Biochemist: The target is an ABC transporter related protein from Thermoprotei.

Target sequence: MSAPAVEIRDLWFKYLMAEDWTLKNLNLTVERGEFVVLMGPSGCGKSTLMYILTGIIPNMVKGTIKGTVRILGRDILKLQPQEIVRDVGFVFQNPDSQIIMPSVLEEVIFGLENLGLPPDEIRERAEEIIKYVGLWEKKDLSPWSLSAGERQILAIASVLALRPKVMILDEPTSMLDHRGTRRVLDLLDRLKRDYQMTIIVVEHRIEWASKIADKIVIMDKGEFVAVGKPSEVFSNYELIMRVGVRPPMISEVFYKLMDKGVRVDRIPVTAREAVELIKGRLSGGR

Starting binder: MTELERLEAELRRIRAKIEAVARKLLRLFFAGRNQSPEAKRAAAEHTNLLKQEMIVMHKIKELQ

Backbone model:
Amino acid sequence: MSAPAVEIRDLWFKYLMAEDWTLKNLNLTVERGEFVVLMGPSGCGKSTLMYILTGIIPNMVKGTIKGTVRILGRDILKLQPQEIVRDVGFVFQNPDSQIIMPSVLEEVIFGLENLGLPPDEIRERAEEIIKYVGLWEKKDLSPWSLSAGERQILAIASVLALRPKVMILDEPTSMLDHRGTRRVLDLLDRLKRDYQMTIIVVEHRIEWASKIADKIVIMDKGEFVAVGKPSEVFSNYELIMRVGVRPPMISEVFYKLMDKGVRVDRIPVTAREAVELIKGRLSGGR
Amino acid sequence: MTELERLEAELRRIRAKIEAVARKLLRLFFAGRNQSPEAKRAAAEHTNLLKQEMIVMHKIKELQ
Repeated sequence: MSAPAVEIRDLWFKYLMAEDWTLKNLNLTVERGEFVVLMGPSGCGKSTLMYILTGIIPNMVKGTIKGTVRILGRDILKLQPQEIVRDVGFVFQNPDSQIIMPSVLEEVIFGLENLGLPPDEIRERAEEIIKYVGLWEKKDLSPWSLSAGERQILAIASVLALRPKVMILDEPTSMLDHRGTRRVLDLLDRLKRDYQMTIIVVEHRIEWASKIADKIVIMDKGEFVAVGKPSEVFSNYELIMRVGVRPPMISEVFYKLMDKGVRVDRIPVTAREAVELIKGRLSGGR
Repeated sequence: MTELERLEAELRRIRAKIEAVARKLLRLFFAGRNQSPEAKRAAAEHTNLLKQEMIVMHKIKELQ
């Protein structure tokens, strides 16, 4: 049997000289091909968890670590950086922090050159990925002539070219308008389907991500306070309100219906799910 | 401006710097430059900023 994509067991972490734990007894299993959305209020430990999953902790940032973190069966706290970056890709919130080359084509090629592949294979992979993400007609343009959404697509493409098994994205849509957000999320959904890629996204715009997420993880004060499918997590509205995470709009409507005494079989997270529940009631399905 | 307000503003500035240095460390790590002199300086700066944050947080706690 294949090891899980990510396995976190009894993880504690505090920074050097810190008095308090930033991460407190975390436990999580992410299966291969799962799409996970990590949520929580500012300062709850999300960034610190990402630093551990990427290997920046402990390789560049010191602290006290207890427990284990395994990626594809290997304890990443004991791996060399070169071993980690083969399997783990990272996408920054601001694509300008990631994009460095003067053209779309060159940016994707730059990522590939570290693999030691023959030049013909590098060219073939770059063409395939740029076409896949929909930027082929702009391959010779400067990244800075692209929209913000297109620049984020390019950043994802440069990471995707390395064929990581796990992709971690730090608020990839937070700086984007509605159109750019849709394009990025559509690409991530396609990556899940076409590459069976394990994807971990830190996001606060739950409306879009909840449609494709297999698992929602909510952090608060260094702990995982909820883990489950979107409908399961958002059914616990007392927890959601306490932590201050905003649920999908349709879920909130159903919260209000329940407060007024309407019996509801489950809390939907999309409008489509809500329509199905309503149709069942109208057709006599009690 | 009260001493609490001054300390809270200082805390916000320190936290912004911590975030910026952490992003620099991530960039250097994924570029294969985690053992470079630049990476070592950034890691030391990150540690120093965490110490500054702790000191300011302690002062704020003492005022309350």

Structural biologist: All structures and binding effects here are computed predictions, not laboratory measurements.

Biochemist: Is the binder predicted to bind worse with glutamate in place of Lys51, on its second helix?

Structural biologist: No, the two are comparable, so the starting design remains the template. Neither side chain makes lasting contact with the target, which probably explains why reversing the charge matters little.

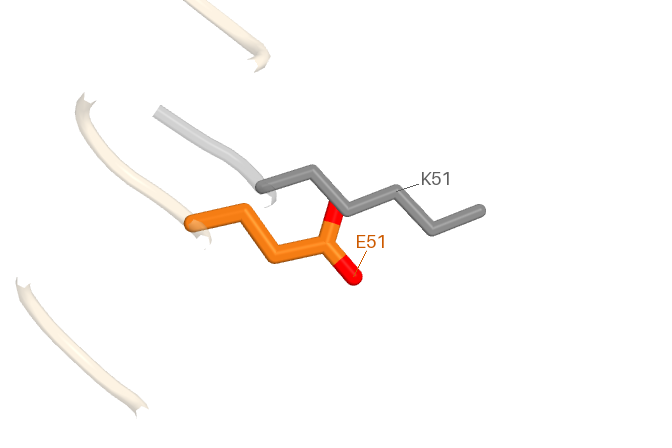
Glutamate (orange) in place of Lys51 (gray), with no target residue (blue in these close-ups) near enough to draw. The close-ups each come from a single predicted structure, whose polar contacts are dashed; the discussion ignores those that don't recur across predictions.

Biochemist: Does arginine in place of Leu26, on the first helix, help or hurt?

Structural biologist: It hurts predicted binding. Leucine nestles among the target's Tyr51, Thr54, Ile56, Phe90 and Phe92. The arginine variant cannot be placed reliably, but a charge probably suits this largely hydrophobic patch poorly.

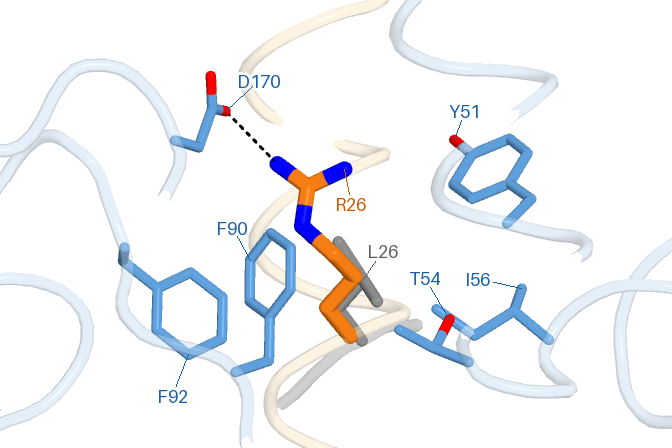
Arginine in place of Leu26, with target Tyr51, Thr54, Ile56, Phe90, Phe92 and Asp170.

Biochemist: Does tryptophan in place of neighboring Arg27 leave binding intact?

Structural biologist: No, it is predicted to impair binding. Arginine only grazes the target's Phe92 and Ser97. The variant's position on the target is uncertain, so poor accommodation of the rigid ring is only a guess.

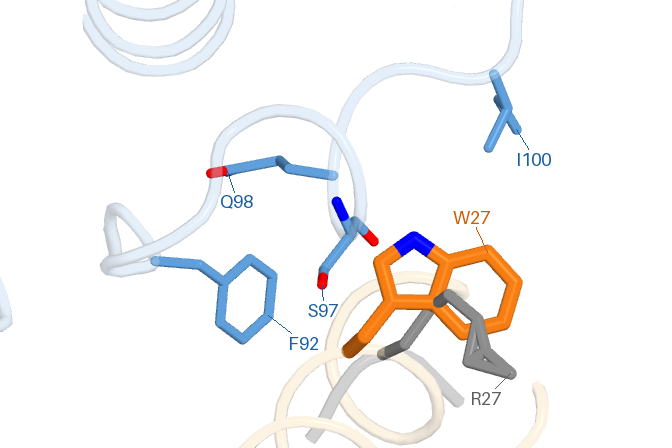
Tryptophan in place of Arg27, with target Phe92, Ser97, Gln98 and Ile100.

Biochemist: Does glutamine in place of Ala43, on the second helix, improve predicted binding?

Structural biologist: Yes, greatly, and this becomes the template. Alanine scarcely reaches the target's Met60, whereas glutamine lies against it and hydrogen-bonds to its backbone. The extra length apparently fills unused space.

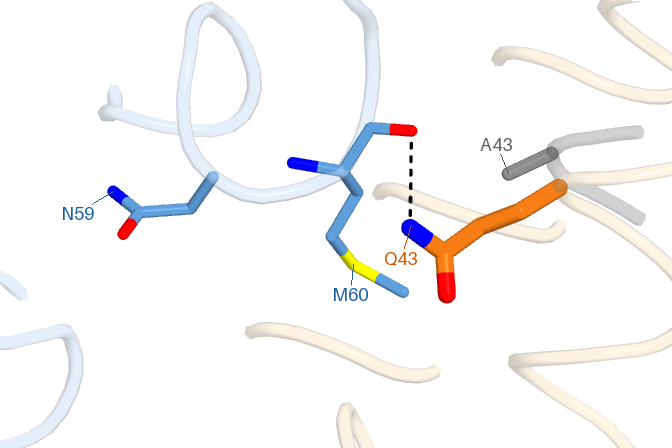
Glutamine in place of Ala43, with target Asn59 and Met60.

Biochemist: Will isoleucine in place of Lys51 let the binder engage more strongly?

Structural biologist: No, less strongly in the prediction. In this template lysine rests against the target's Met17, which the shorter, branched isoleucine only brushes. The binder's Asn34 also loses contact with target Pro81, so the cost may not be purely local.

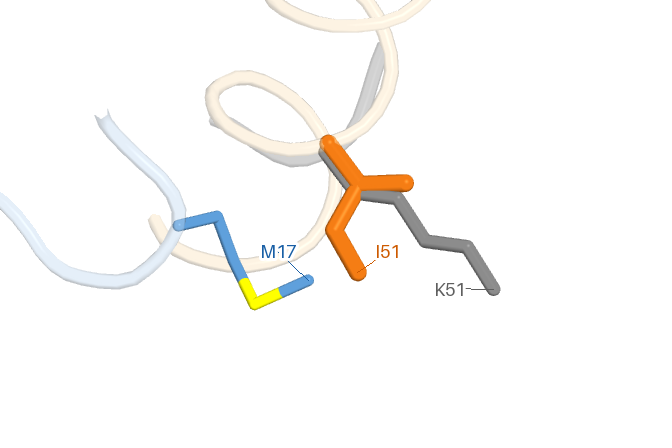
Isoleucine in place of Lys51, with target Met17.

Biochemist: Is binding expected to be worse with glutamate in place of Gln43?

Structural biologist: No, it is comparable, and glutamine stays. Glutamate cannot donate the hydrogen bond to the backbone of target Met60, but still lies against that residue. This suggests the packing matters more than the bond.

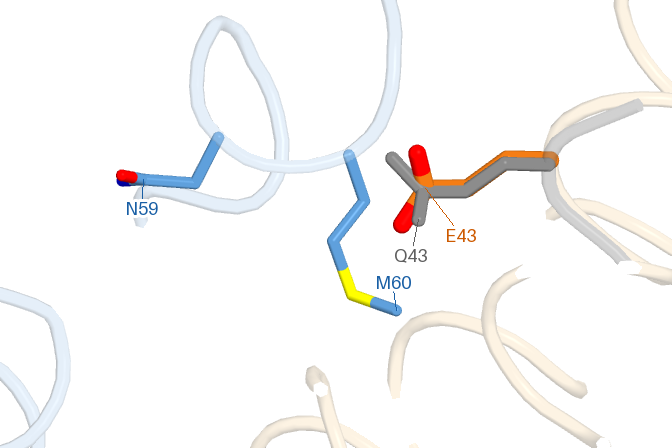
Glutamate in place of Gln43, with target Asn59 and Met60.

Biochemist: Does aspartate in place of Leu50, on the second helix, help or hurt?

Structural biologist: It hurts badly in the prediction. Leucine sits against the target's Tyr15, while aspartate merely skims Tyr15 and Met17. A short, charged side chain probably cannot replace that nonpolar cover for the ring.

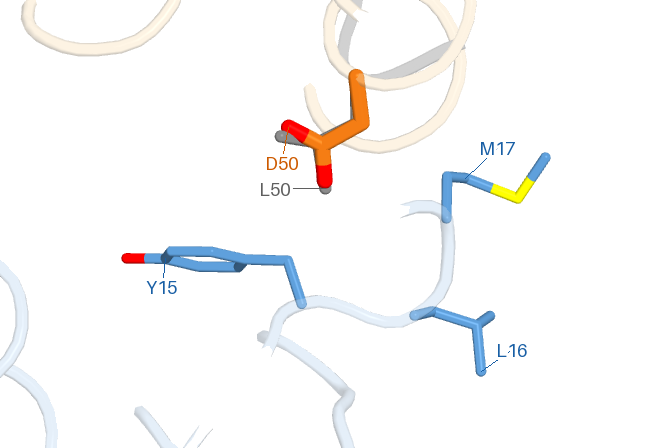
Aspartate in place of Leu50, with target Tyr15, Leu16 and Met17.

Biochemist: Does phenylalanine in place of Glu19, on the binder's first helix, leave binding intact?

Structural biologist: No, predicted binding suffers severely. Glutamate hydrogen-bonds to the target's Tyr51. Phenylalanine has no polar group for that job and finds no stable contact instead, so this spot seems to need a hydrogen-bond partner.

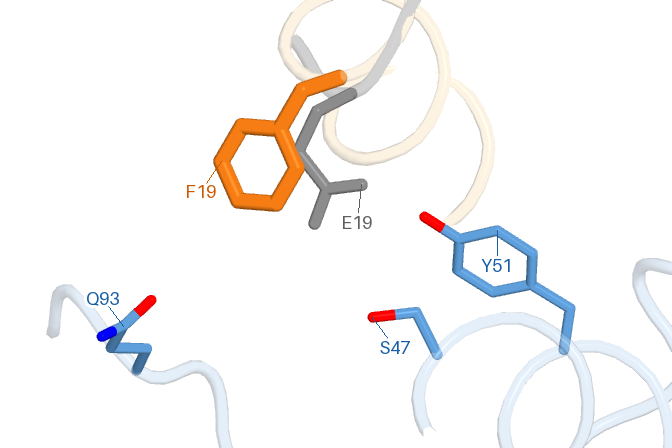
Phenylalanine in place of binder Glu19, with target Ser47, Tyr51 and Gln93.

Biochemist: Does histidine in place of Phe29, on the first helix, improve predicted binding?

Structural biologist: Yes, and it joins the template. Phenylalanine contacts the target's Gly55, Asn59, Met60, Pro81 and Val85. Histidine keeps Met60, Pro81 and Val85, meets Ile56 and hydrogen-bonds to the backbone of Thr54. A ring that both packs and bonds seems to fit better, even though the binder's Gln43 loses its hydrogen bond.

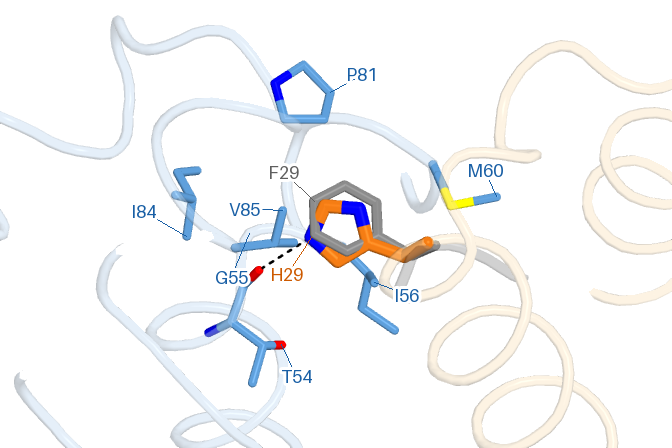
Histidine in place of Phe29, with target residues including Thr54, Ile56, Met60, Pro81 and Val85.

Biochemist: Will asparagine in place of Gln43 let the binder engage more strongly?

Structural biologist: No, far less strongly by prediction, so glutamine stays. The shorter asparagine hydrogen-bonds to the backbone of target Met60 but gives up glutamine's packing there. A new contact between binder Met54 and target Met17 does not compensate. Again, lying against Met60 appears to be what counts.

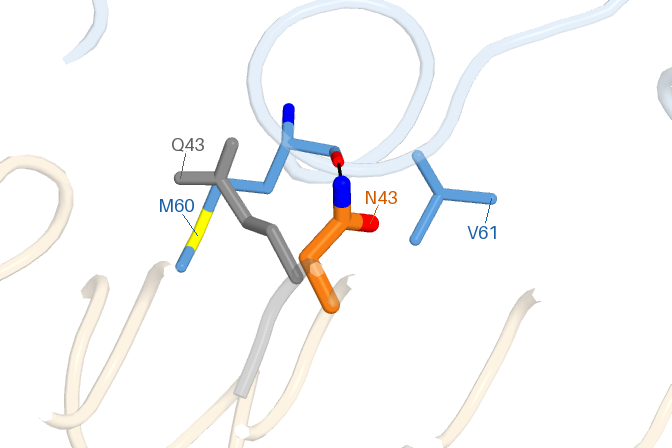
Asparagine in place of Gln43, with target Met60 and Val61.

Biochemist: Is predicted binding worse with tryptophan in place of Leu50?

Structural biologist: Yes, worse, and leucine is kept. Tryptophan retains the contact with target Tyr15 and adds Met17 and Ala18, while the binder's Gln43 regains its hydrogen bond. These contacts do not explain the loss, though they show that touching more is not always better.

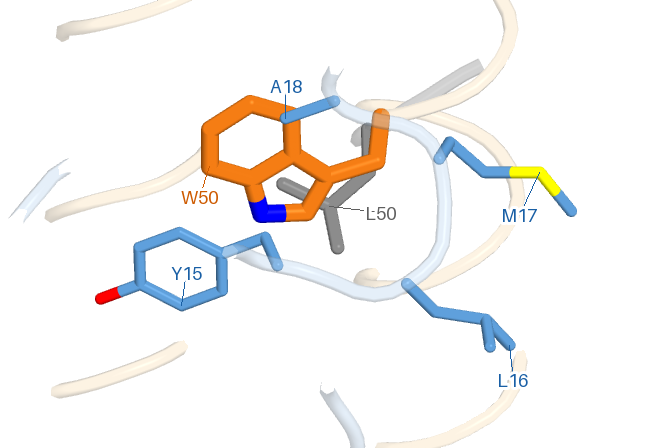
Tryptophan in place of Leu50, with target Tyr15, Leu16, Met17 and Ala18.

Biochemist: Does lysine in place of Arg27 help or hurt?

Structural biologist: Neither, in the prediction, so arginine stays. Lysine trades light contact with the target's Phe92 and Ser97 for a hydrogen bond to the Ser97 backbone. Either flexible, positive side chain seems acceptable.

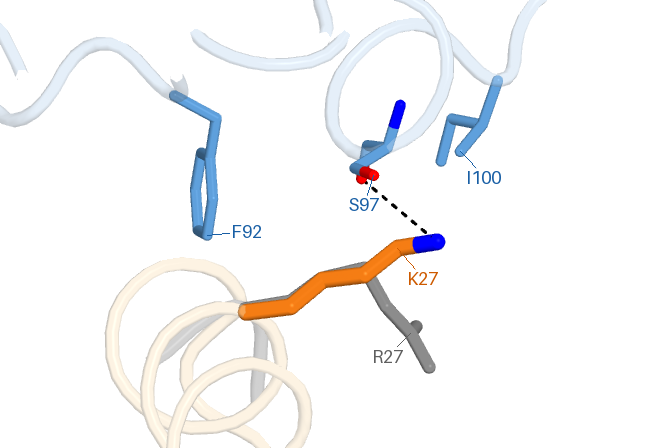
Lysine in place of Arg27, with target Phe92, Ser97 and Ile100.

Biochemist: Does lysine in place of Asn34, in the loop between the binder's helices, leave binding intact?

Structural biologist: No, predicted binding drops sharply, and asparagine is retained. Both side chains touch the target's Met60 and Pro81, so the contacts offer no explanation. Asparagine may favor a loop shape that lysine supports less well.

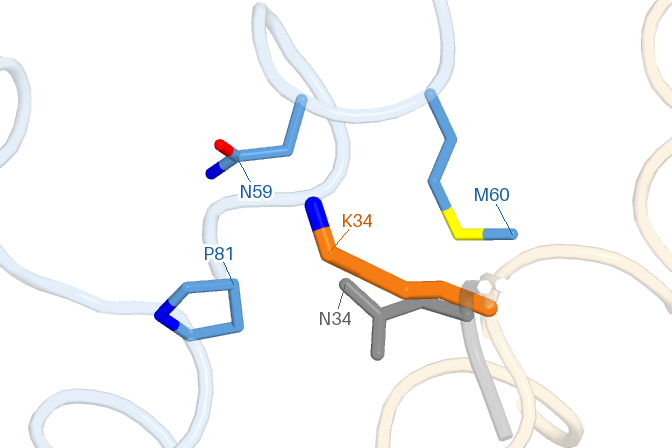
Lysine in place of Asn34, with target Asn59, Met60 and Pro81.

Biochemist: Does tyrosine in place of Phe30, on the first helix, improve predicted binding?

Structural biologist: Yes, and it enters the template. Tyrosine keeps phenylalanine's contacts with the target's Thr54, Val85, Val88 and Phe90, adds Gly89 and hydrogen-bonds to the backbone of Val88. The hydroxyl probably anchors the ring to this strand, outweighing the lost contact between binder Asn34 and target Pro81.

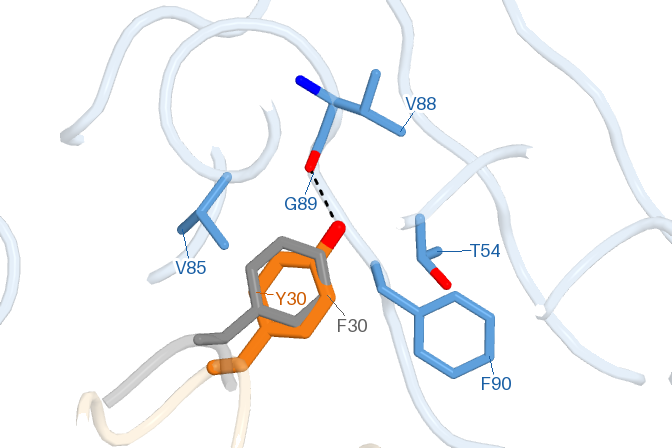
Tyrosine in place of Phe30, with target Thr54, Val85, Val88, Gly89 and Phe90.

Biochemist: Which design is best overall?

Structural biologist: The one combining His29, Tyr30 and Gln43. It is predicted to bind far better than the start, with a confidently modelled interface.

Final binder: MTELERLEAELRRIRAKIEAVARKLLRLHYAGRNQSPEAKRAQAEHTNLLKQEMIVMHKIKELQ

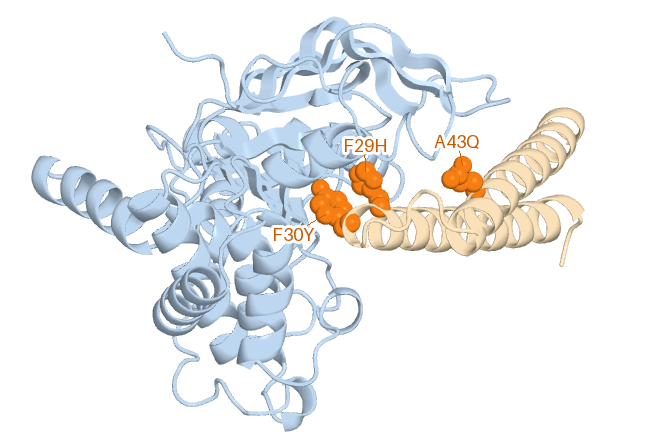
The final complex, with the target pale blue, the binder pale orange and the changed side chains as orange spheres.

Biochemist: What does this target want from a binder?

Structural biologist: On the binder's first helix, the predictions favor hydrophobic Leu26 against the target's Ile56, Phe90 and Phe92, and rings at 29 and 30 that also hydrogen-bond to the target backbone at Thr54 and Val88. Binder Glu19 supplies a polar partner for target Ser47 and Tyr51. Salt bridges from binder Arg23 to target Asp170 and binder Lys61 to target Glu19 also appear, though no trial probes them.

On the second helix, they favor glutamine or glutamate at 43, long enough to lie against target Met60, and leucine at 50 beside target Tyr15. The binder's loop does better with Asn34 than with lysine.

They disfavor arginine at binder position 26, aspartate at 50, asparagine at 43, isoleucine at 51 and bulky aromatics at 19, 27 or 50. Added hydrogen bonds seem to pay off when the side chain also keeps its packing.